Nanobody variants against a RES domain-containing protein

The target is a RES domain-containing protein from Polyangiales: MKLWRFTDPFDYRFARAGRVGGTWQDGEYKIRARNIVLDWESGSDIVGDFTWPGFDTDLVVTDGVGQALQESGVAGFDLRPVEMQESAEPAKRRSKKSRVKLPYEGPPLWDLWVTAWTASDRELSTLHEVLRDDGSSQLEVVGAQRWERVWDQQRMELVSVLHPRVEGQALVVPKMRGVFRVEEFPAWVFCTDDVKALIENHDFKNVSFLEMGDVLDR

The starting nanobody, numbered sequentially along its chain, is: QVQLVESGGSLVQPGGSLRLSCAASGRTSSIYTIGWFRQAPGKEREFVAAINWKTGSTNYADSAKGRFTLSRDNTKNTVYLQMNSLKPDDTAVYYCAALLIKTSSTDPRYYRYWGQGTQVTVSS

Computed backbone of the complex, before any changes:
Amino acid sequence: MKLWRFTDPFDYRFARAGRVGGTWQDGEYKIRARNIVLDWESGSDIVGDFTWPGFDTDLVVTDGVGQALQESGVAGFDLRPVEMQESAEPAKRRSKKSRVKLPYEGPPLWDLWVTAWTASDRELSTLHEVLRDDGSSQLEVVGAQRWERVWDQQRMELVSVLHPRVEGQALVVPKMRGVFRVEEFPAWVFCTDDVKALIENHDFKNVSFLEMGDVLDR
Amino acid sequence: QVQLVESGGSLVQPGGSLRLSCAASGRTSSIYTIGWFRQAPGKEREFVAAINWKTGSTNYADSAKGRFTLSRDNTKNTVYLQMNSLKPDDTAVYYCAALLIKTSSTDPRYYRYWGQGTQVTVSS
């Protein structure tokens, strides 16, 4: 069974918001002491089925997504309330671009709060410690799908290239199903094939996936 | 794709009784809970009562307990709010709403579909 992670497609047809509230404590990703507070950005007022207020870490979903997950018996999450605030920035020259307005009248939104955790199989996973410019190190999954921005000499611009999954490499986790986080990569949200298929079969918008490795049968 | 239509609102005297109806149509199998909310002029919309669509389990606001009874007719996809011992403070537009996910039933922000409302007036 394949291991996938949720990722922001950066589809600017849909509204974007930053997180101005909600905190991570005690292992950064295991406790949310306060509800997420969204600050909607200019650019679009079309609320997607997914909203990405904190890179790939925070998943805000519509009640339609929440319903689909609950009805299918997907495990590993709670739906937590989401709050919204008006921008604290002083009024400047009015932008002509759309923005989600308050009071909010779009579909109900929920923090898809992941409660299930697992750890990598260190013997079967291909993990690499990489030194960063500041002298710190981080763990990298080798052979997972990833996007890279590369210079295209012919087009004279940066383009996105998808590096495919390398079979026999990448991340391996013990038997697990539903949505979950992995201790070595706590900022990412992972899922199994059935969850990915469920989301794709409903044609939910503003979400994408990267193949990260494999889930063991045991 | 759920439509809700309220009916039964009218003028009644204090101490009187009234039965409101909420008829659901469309994809009614998606409903987790039907809730009743009310809004008086100049006030925020407030929770009155909710009934779980499948189990019939009910939940009431403190102001409704002992006076209001919520029930469902499974054969008609209709929910009834029986209101007894009505008071002038019960004067409001009453709304039914559909909640699609398993969560707290008291927060109107999480209800997806709303009826147009029915006026209840309690006056001598």

Every structure and binding outcome here comes from computational prediction, not measurement.

1. Problem: Would the CDR3 mutations L100I and K102R give a better predicted binder than the starting design, the first parent? Solution: Yes, and this variant becomes the parent. L100 only grazes target D63 and Q67, whereas I100 packs against both and hydrogen-bonds to Q67 through its backbone. R102 keeps the lysine's backbone hydrogen bond to target Q70. Isoleucine's branched shape may fit better, though neither mutation is tested alone.

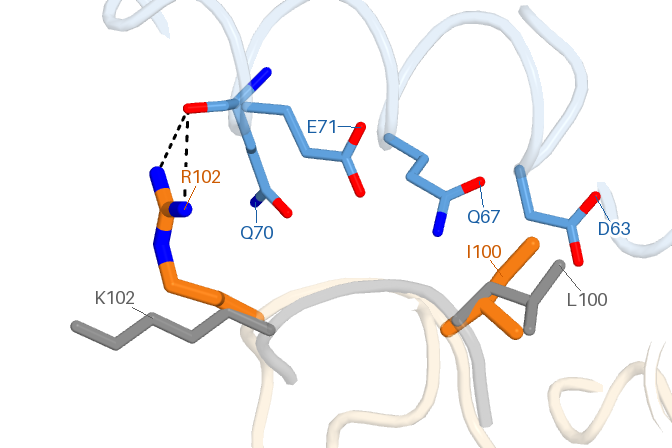
L100I and K102R near target D63, Q67, Q70 and E71, with old side chains gray, new ones orange and target residues blue. In every panel, a dashed line is a polar contact in that particular model; a bond that most other predictions lack is treated as absent in the text.

2. Problem: In predicted binding, is the I101V, Y110N variant an improvement or a regression? Solution: A large regression. In the parent, I101 packs against target D63, G66, Q67, L79 and W110, while binder Y110 lies against target P81 and W110 and hydrogen-bonds to the V82 backbone. Both side chains shrink, but the variant cannot be placed reliably, so the cause is unclear.

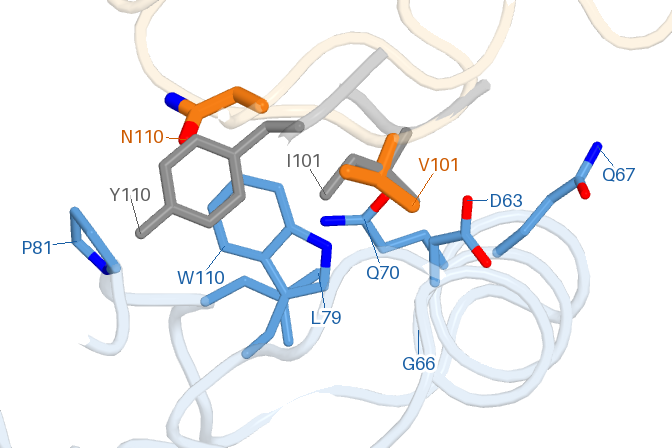
I101V and Y110N near target D63, Q67, L79, P81 and W110.

3. Problem: Is weaker binding predicted with I100K and I101T? Solution: Yes, much weaker binding is predicted, and no dependable pose emerges. The two isoleucines cover target D63 and Q67, with I101 also reaching L79 and W110. Charged and polar replacements probably suit this close packing poorly.

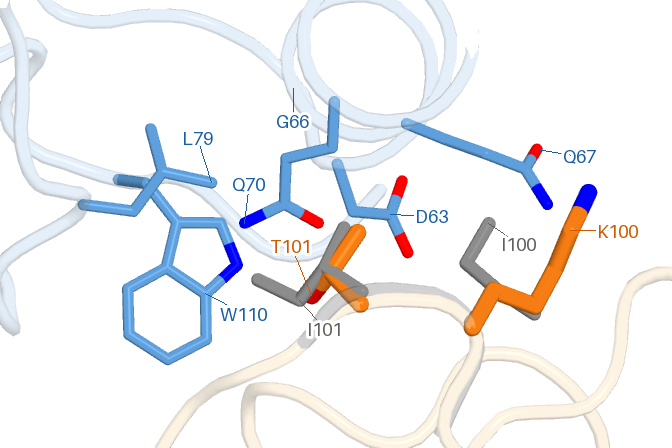
I100K and I101T, overlaid on the parent's pose, near target D63, Q67, L79 and W110.

4. Problem: How should the R102H, Y111F variant rank against the parent in predicted binding? Solution: Far below it, with its placement uncertain. R102 bonds to target Q70 through its backbone, which histidine could also do, and binder Y111 merely brushes target P108. These contacts do not explain the drop.

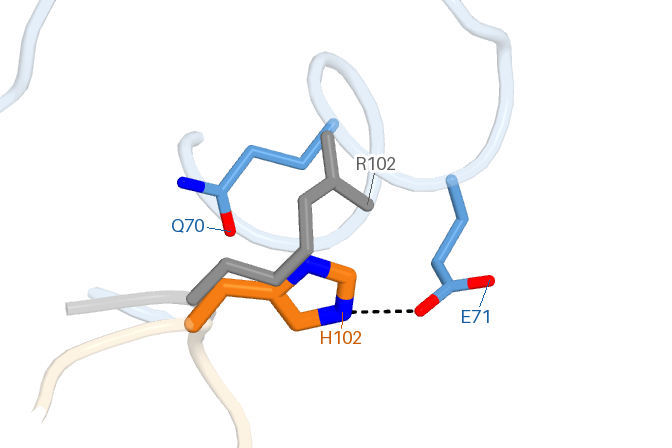
R102H near target Q70 and E71.

5. Problem: Is predicted binding weaker or stronger with I101V and T103V? Solution: Stronger, and both mutations are carried forward. V101 keeps all of the isoleucine's partners. T103 packs only against target W110, while V103 also reaches L79. Replacing a hydroxyl with a methyl plausibly suits this hydrophobic patch, although I100 loses its backbone bond to target Q67.

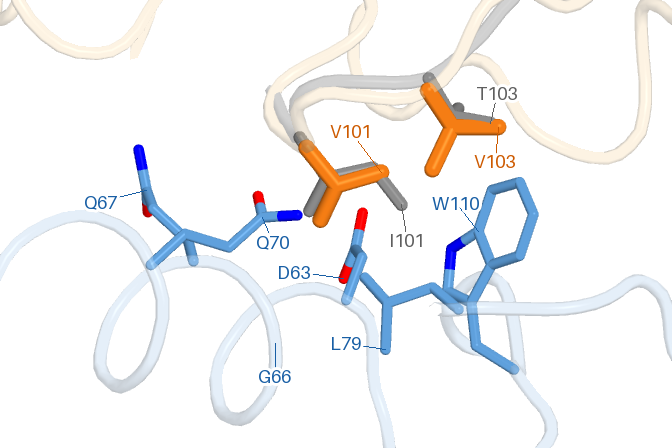
I101V and T103V near target D63, G66, Q67, L79 and W110.

6. Problem: Evaluate how S30V and V103I affect predicted binding. Solution: The variant probably underperforms the parent by a wide margin, and it finds no reliable pose. S30, in CDR1, makes a backbone hydrogen bond to target Q67, and V103 rests on target L79 and W110. Added bulk at either site could disturb the fit.

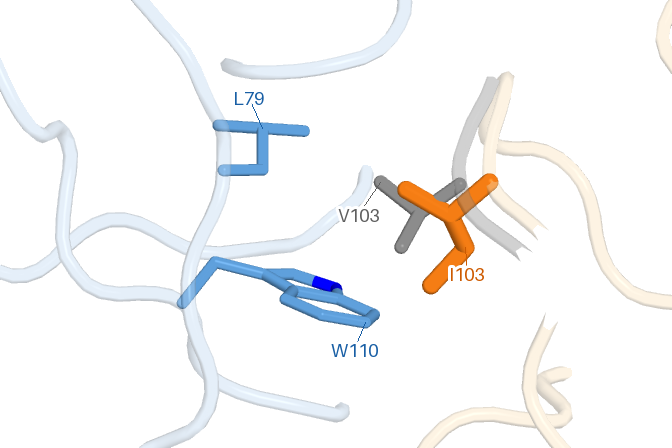
V103I, overlaid on the parent's pose, near target L79 and W110.

7. Problem: Would L99F with I100R give a better predicted binder? Solution: No, a far worse one, whose position is unresolved. L99 has only glancing contact with target W110, and I100 packs against target D63 and Q67. Arginine might seem a match for the acidic D63, but as with lysine in variant 3, a long charged chain may displace useful packing. The bulkier F99 could also be responsible.

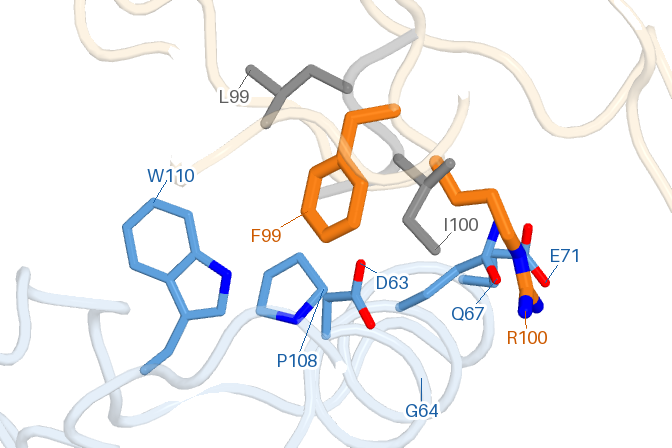
L99F and I100R, overlaid on the parent's pose, near target D63, Q67, P108 and W110.

8. Problem: Is the S30T, R102T variant a predicted improvement or regression? Solution: A large regression, with no trustworthy pose. S30 bonds to target Q67 through its backbone. In this parent, R102 has its own backbone bond to target Q70, packs against that residue and bonds to its backbone too. Threonine may be too short to do the same.

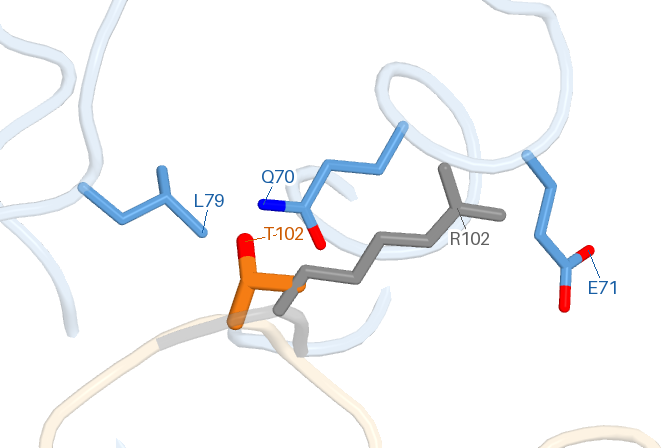
R102T, overlaid on the parent's pose, near target Q70, E71 and L79.

9. Problem: Would one expect S30R with V101S to bind less well than the parent? Solution: Yes, far less well in the prediction, which settles on no pose. Serine at 101 offers little nonpolar surface where valine spans target D63, G66, Q67, L79 and W110, a likely cost. Arginine at 30 might also crowd the contact with target Q67.

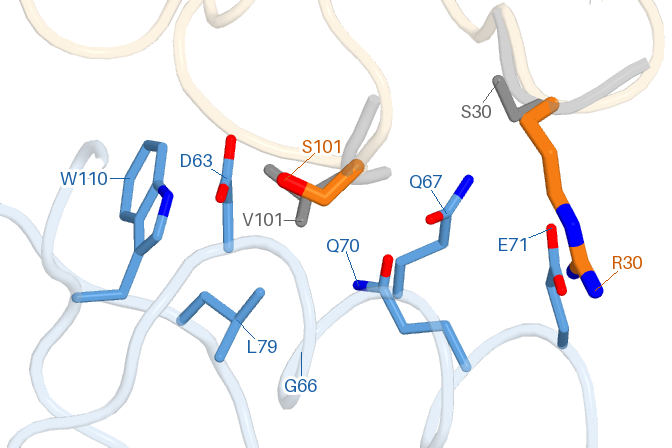
S30R and V101S, overlaid on the parent's pose, near target D63, Q67, E71, L79 and W110.

10. Problem: Where does the S30T, Y110S variant rank in predicted binding? Solution: Above the parent, which it replaces. T30 gives up the backbone bond to target Q67 and only skims it. Binder S110 still packs against target W110 but loses the tyrosine's contacts with P81 and V82. The salt bridge from binder R27 to target E71 and the bond from R102 to the target Q70 backbone also disappear, so the contacts do not explain the gain. Acceptance of T30 does point to R102T as the trouble in variant 8.

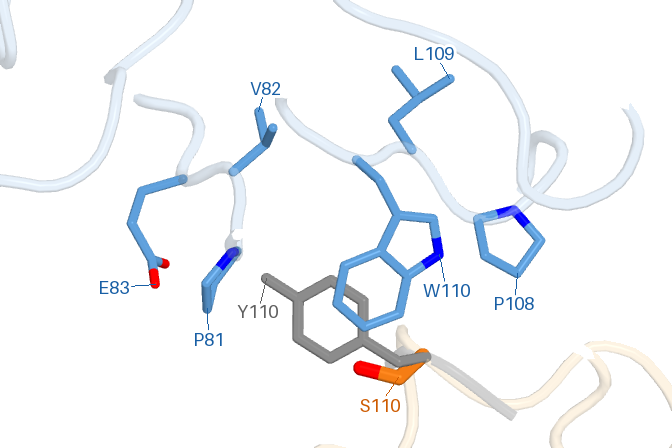
Y110S near target P81, V82, E83 and W110.

11. Problem: Is predicted binding weaker or stronger with Y32A and S110N? Solution: Much weaker. Neither tyrosine nor alanine at CDR1 position 32 touches the target steadily, and N110 packs against target W110 as serine does. Binder T30 and R112 even gain packing on target Q67 and P107, respectively, and binder K54 forms a salt bridge with target E71. The cause may lie beyond the interface, perhaps in Y32 supporting the binder's loops.

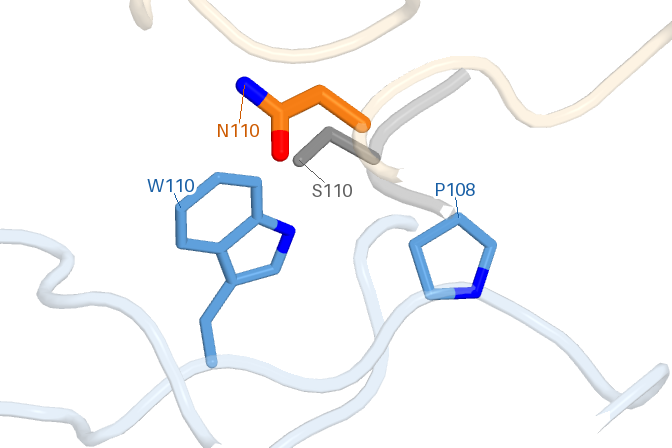
S110N near target P108 and W110.

12. Problem: Evaluate the predicted effect of S110N with Y111F. Solution: The variant probably matches the parent, which is retained. N110 keeps the packing on target W110, F111 brushes target P108 as tyrosine does, and R102 regains its bond to the target Q70 backbone. Since both mutations are tolerated here, Y32A is the likelier cause of the drop in variant 11, and R102H in variant 4.

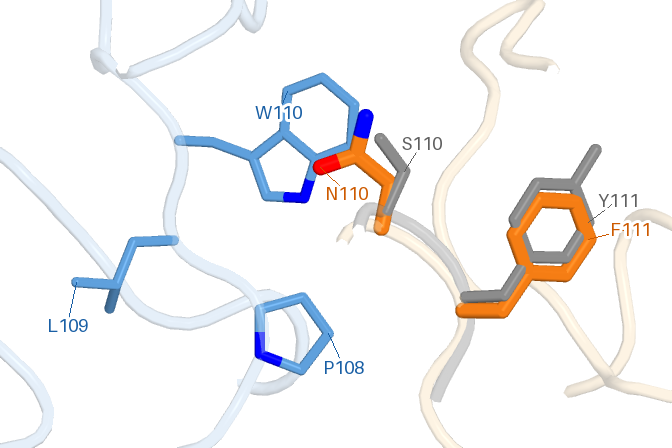
S110N and Y111F near target P108, L109 and W110.

13. Problem: Would R102K with V103S give a better predicted binder? Solution: No, an equivalent one, so the parent stays. K102 keeps the backbone bond to target Q70 but not the packing. S103 still lies against target L79 and W110 and adds a hydrogen bond to the L79 backbone. Binder L99 gains packing on target W110, while binder R109 trades its salt bridge with target E83 for packing on target Y104. Gains and losses appear to balance.

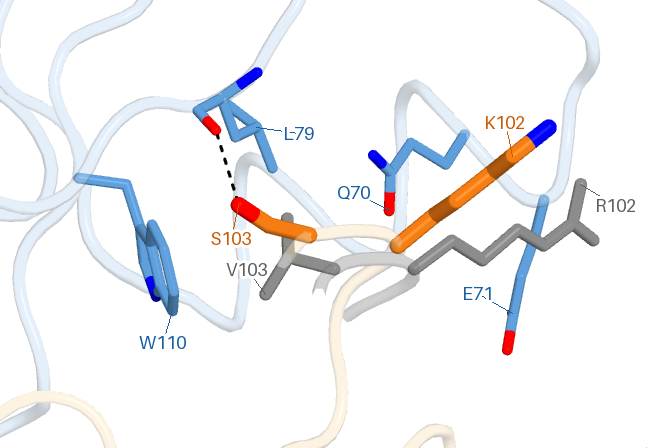
R102K and V103S near target Q70, E71, L79 and W110.

14. Problem: In predicted binding, is L99F with R102G an improvement or a regression? Solution: A large regression, without a dependable pose. Glycine removes the side chain that packs against target Q70 and may loosen CDR3. Phenylalanine adds bulk where L99 just reaches target W110, as in variant 7. Either could be at fault.

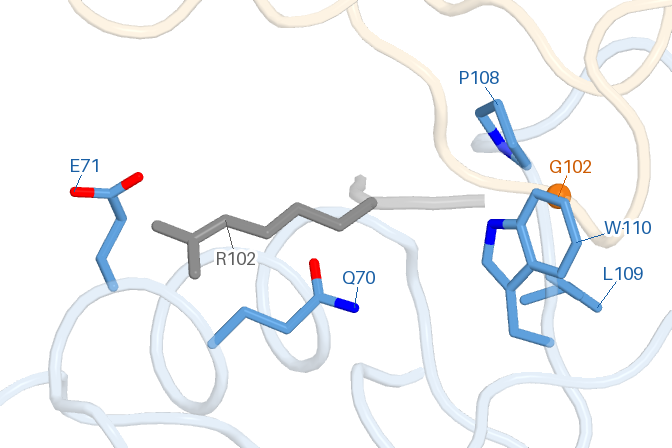
R102G, overlaid on the parent's pose, near target Q70 and E71.

15. Problem: Is the V101L, R109A variant expected to bind less well than the parent? Solution: Yes, weaker binding is predicted. L101 keeps all of the valine's partners, and T30 gains a backbone bond to target Q67. However, A109 cannot form the arginine's salt bridge with target E83 and only grazes P108. That loss may matter, but variant 13 holds level without the bridge, so arginine's other contacts or leucine's shape could contribute.

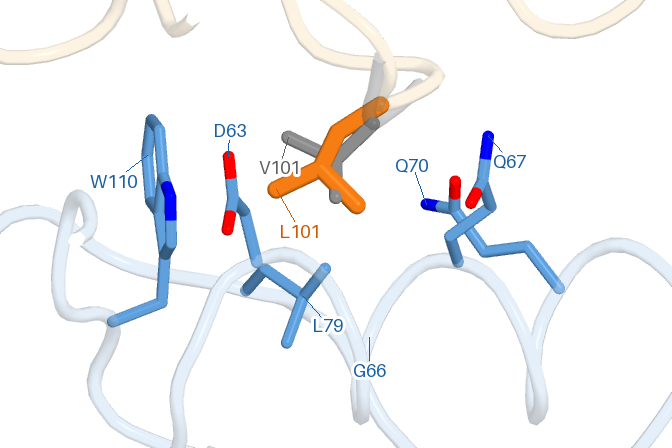
V101L near target D63, G66, Q67, L79 and W110.

The best design is variant 10, which carries S30T, L100I, I101V, K102R, T103V and Y110S. It has a confidently modelled interface and is predicted to bind far better than the start.

Its sequence is: QVQLVESGGSLVQPGGSLRLSCAASGRTSTIYTIGWFRQAPGKEREFVAAINWKTGSTNYADSAKGRFTLSRDNTKNTVYLQMNSLKPDDTAVYYCAALIVRVSSTDPRSYRYWGQGTQVTVSS

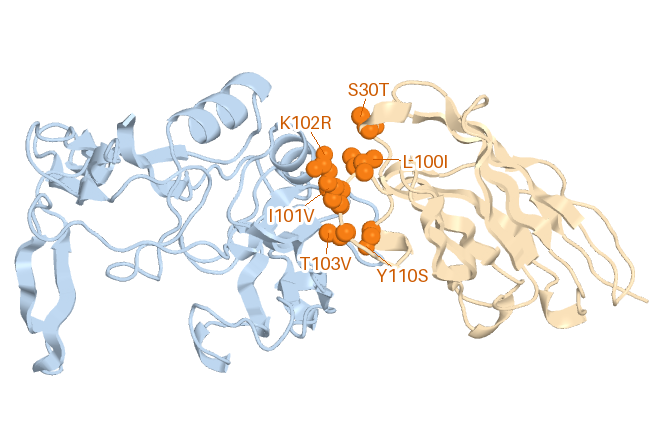
The final complex, with the target pale blue, the binder pale orange and side chains that differ from the start as orange spheres.

The predictions favor a CDR3 that packs closely against the target's D63 to Q70 helical face and the neighbouring L79 and W110. They prefer isoleucine at binder position 100, a branched hydrophobe such as valine at 101, and arginine or lysine at 102, beside target Q70. Position 103 suits a compact valine or serine, and 110 accepts a small polar residue. Binder R109 and R112 supply salt bridges to target E83 and D63, though R112 is never varied.

The predictions argue against positive charge at binder position 100, polar residues at 101, histidine, threonine or glycine at 102, added bulk at 99 or 103, anything larger than threonine at 30, and removing Y32. Because every variant pairs two mutations, each of these preferences remains an inference.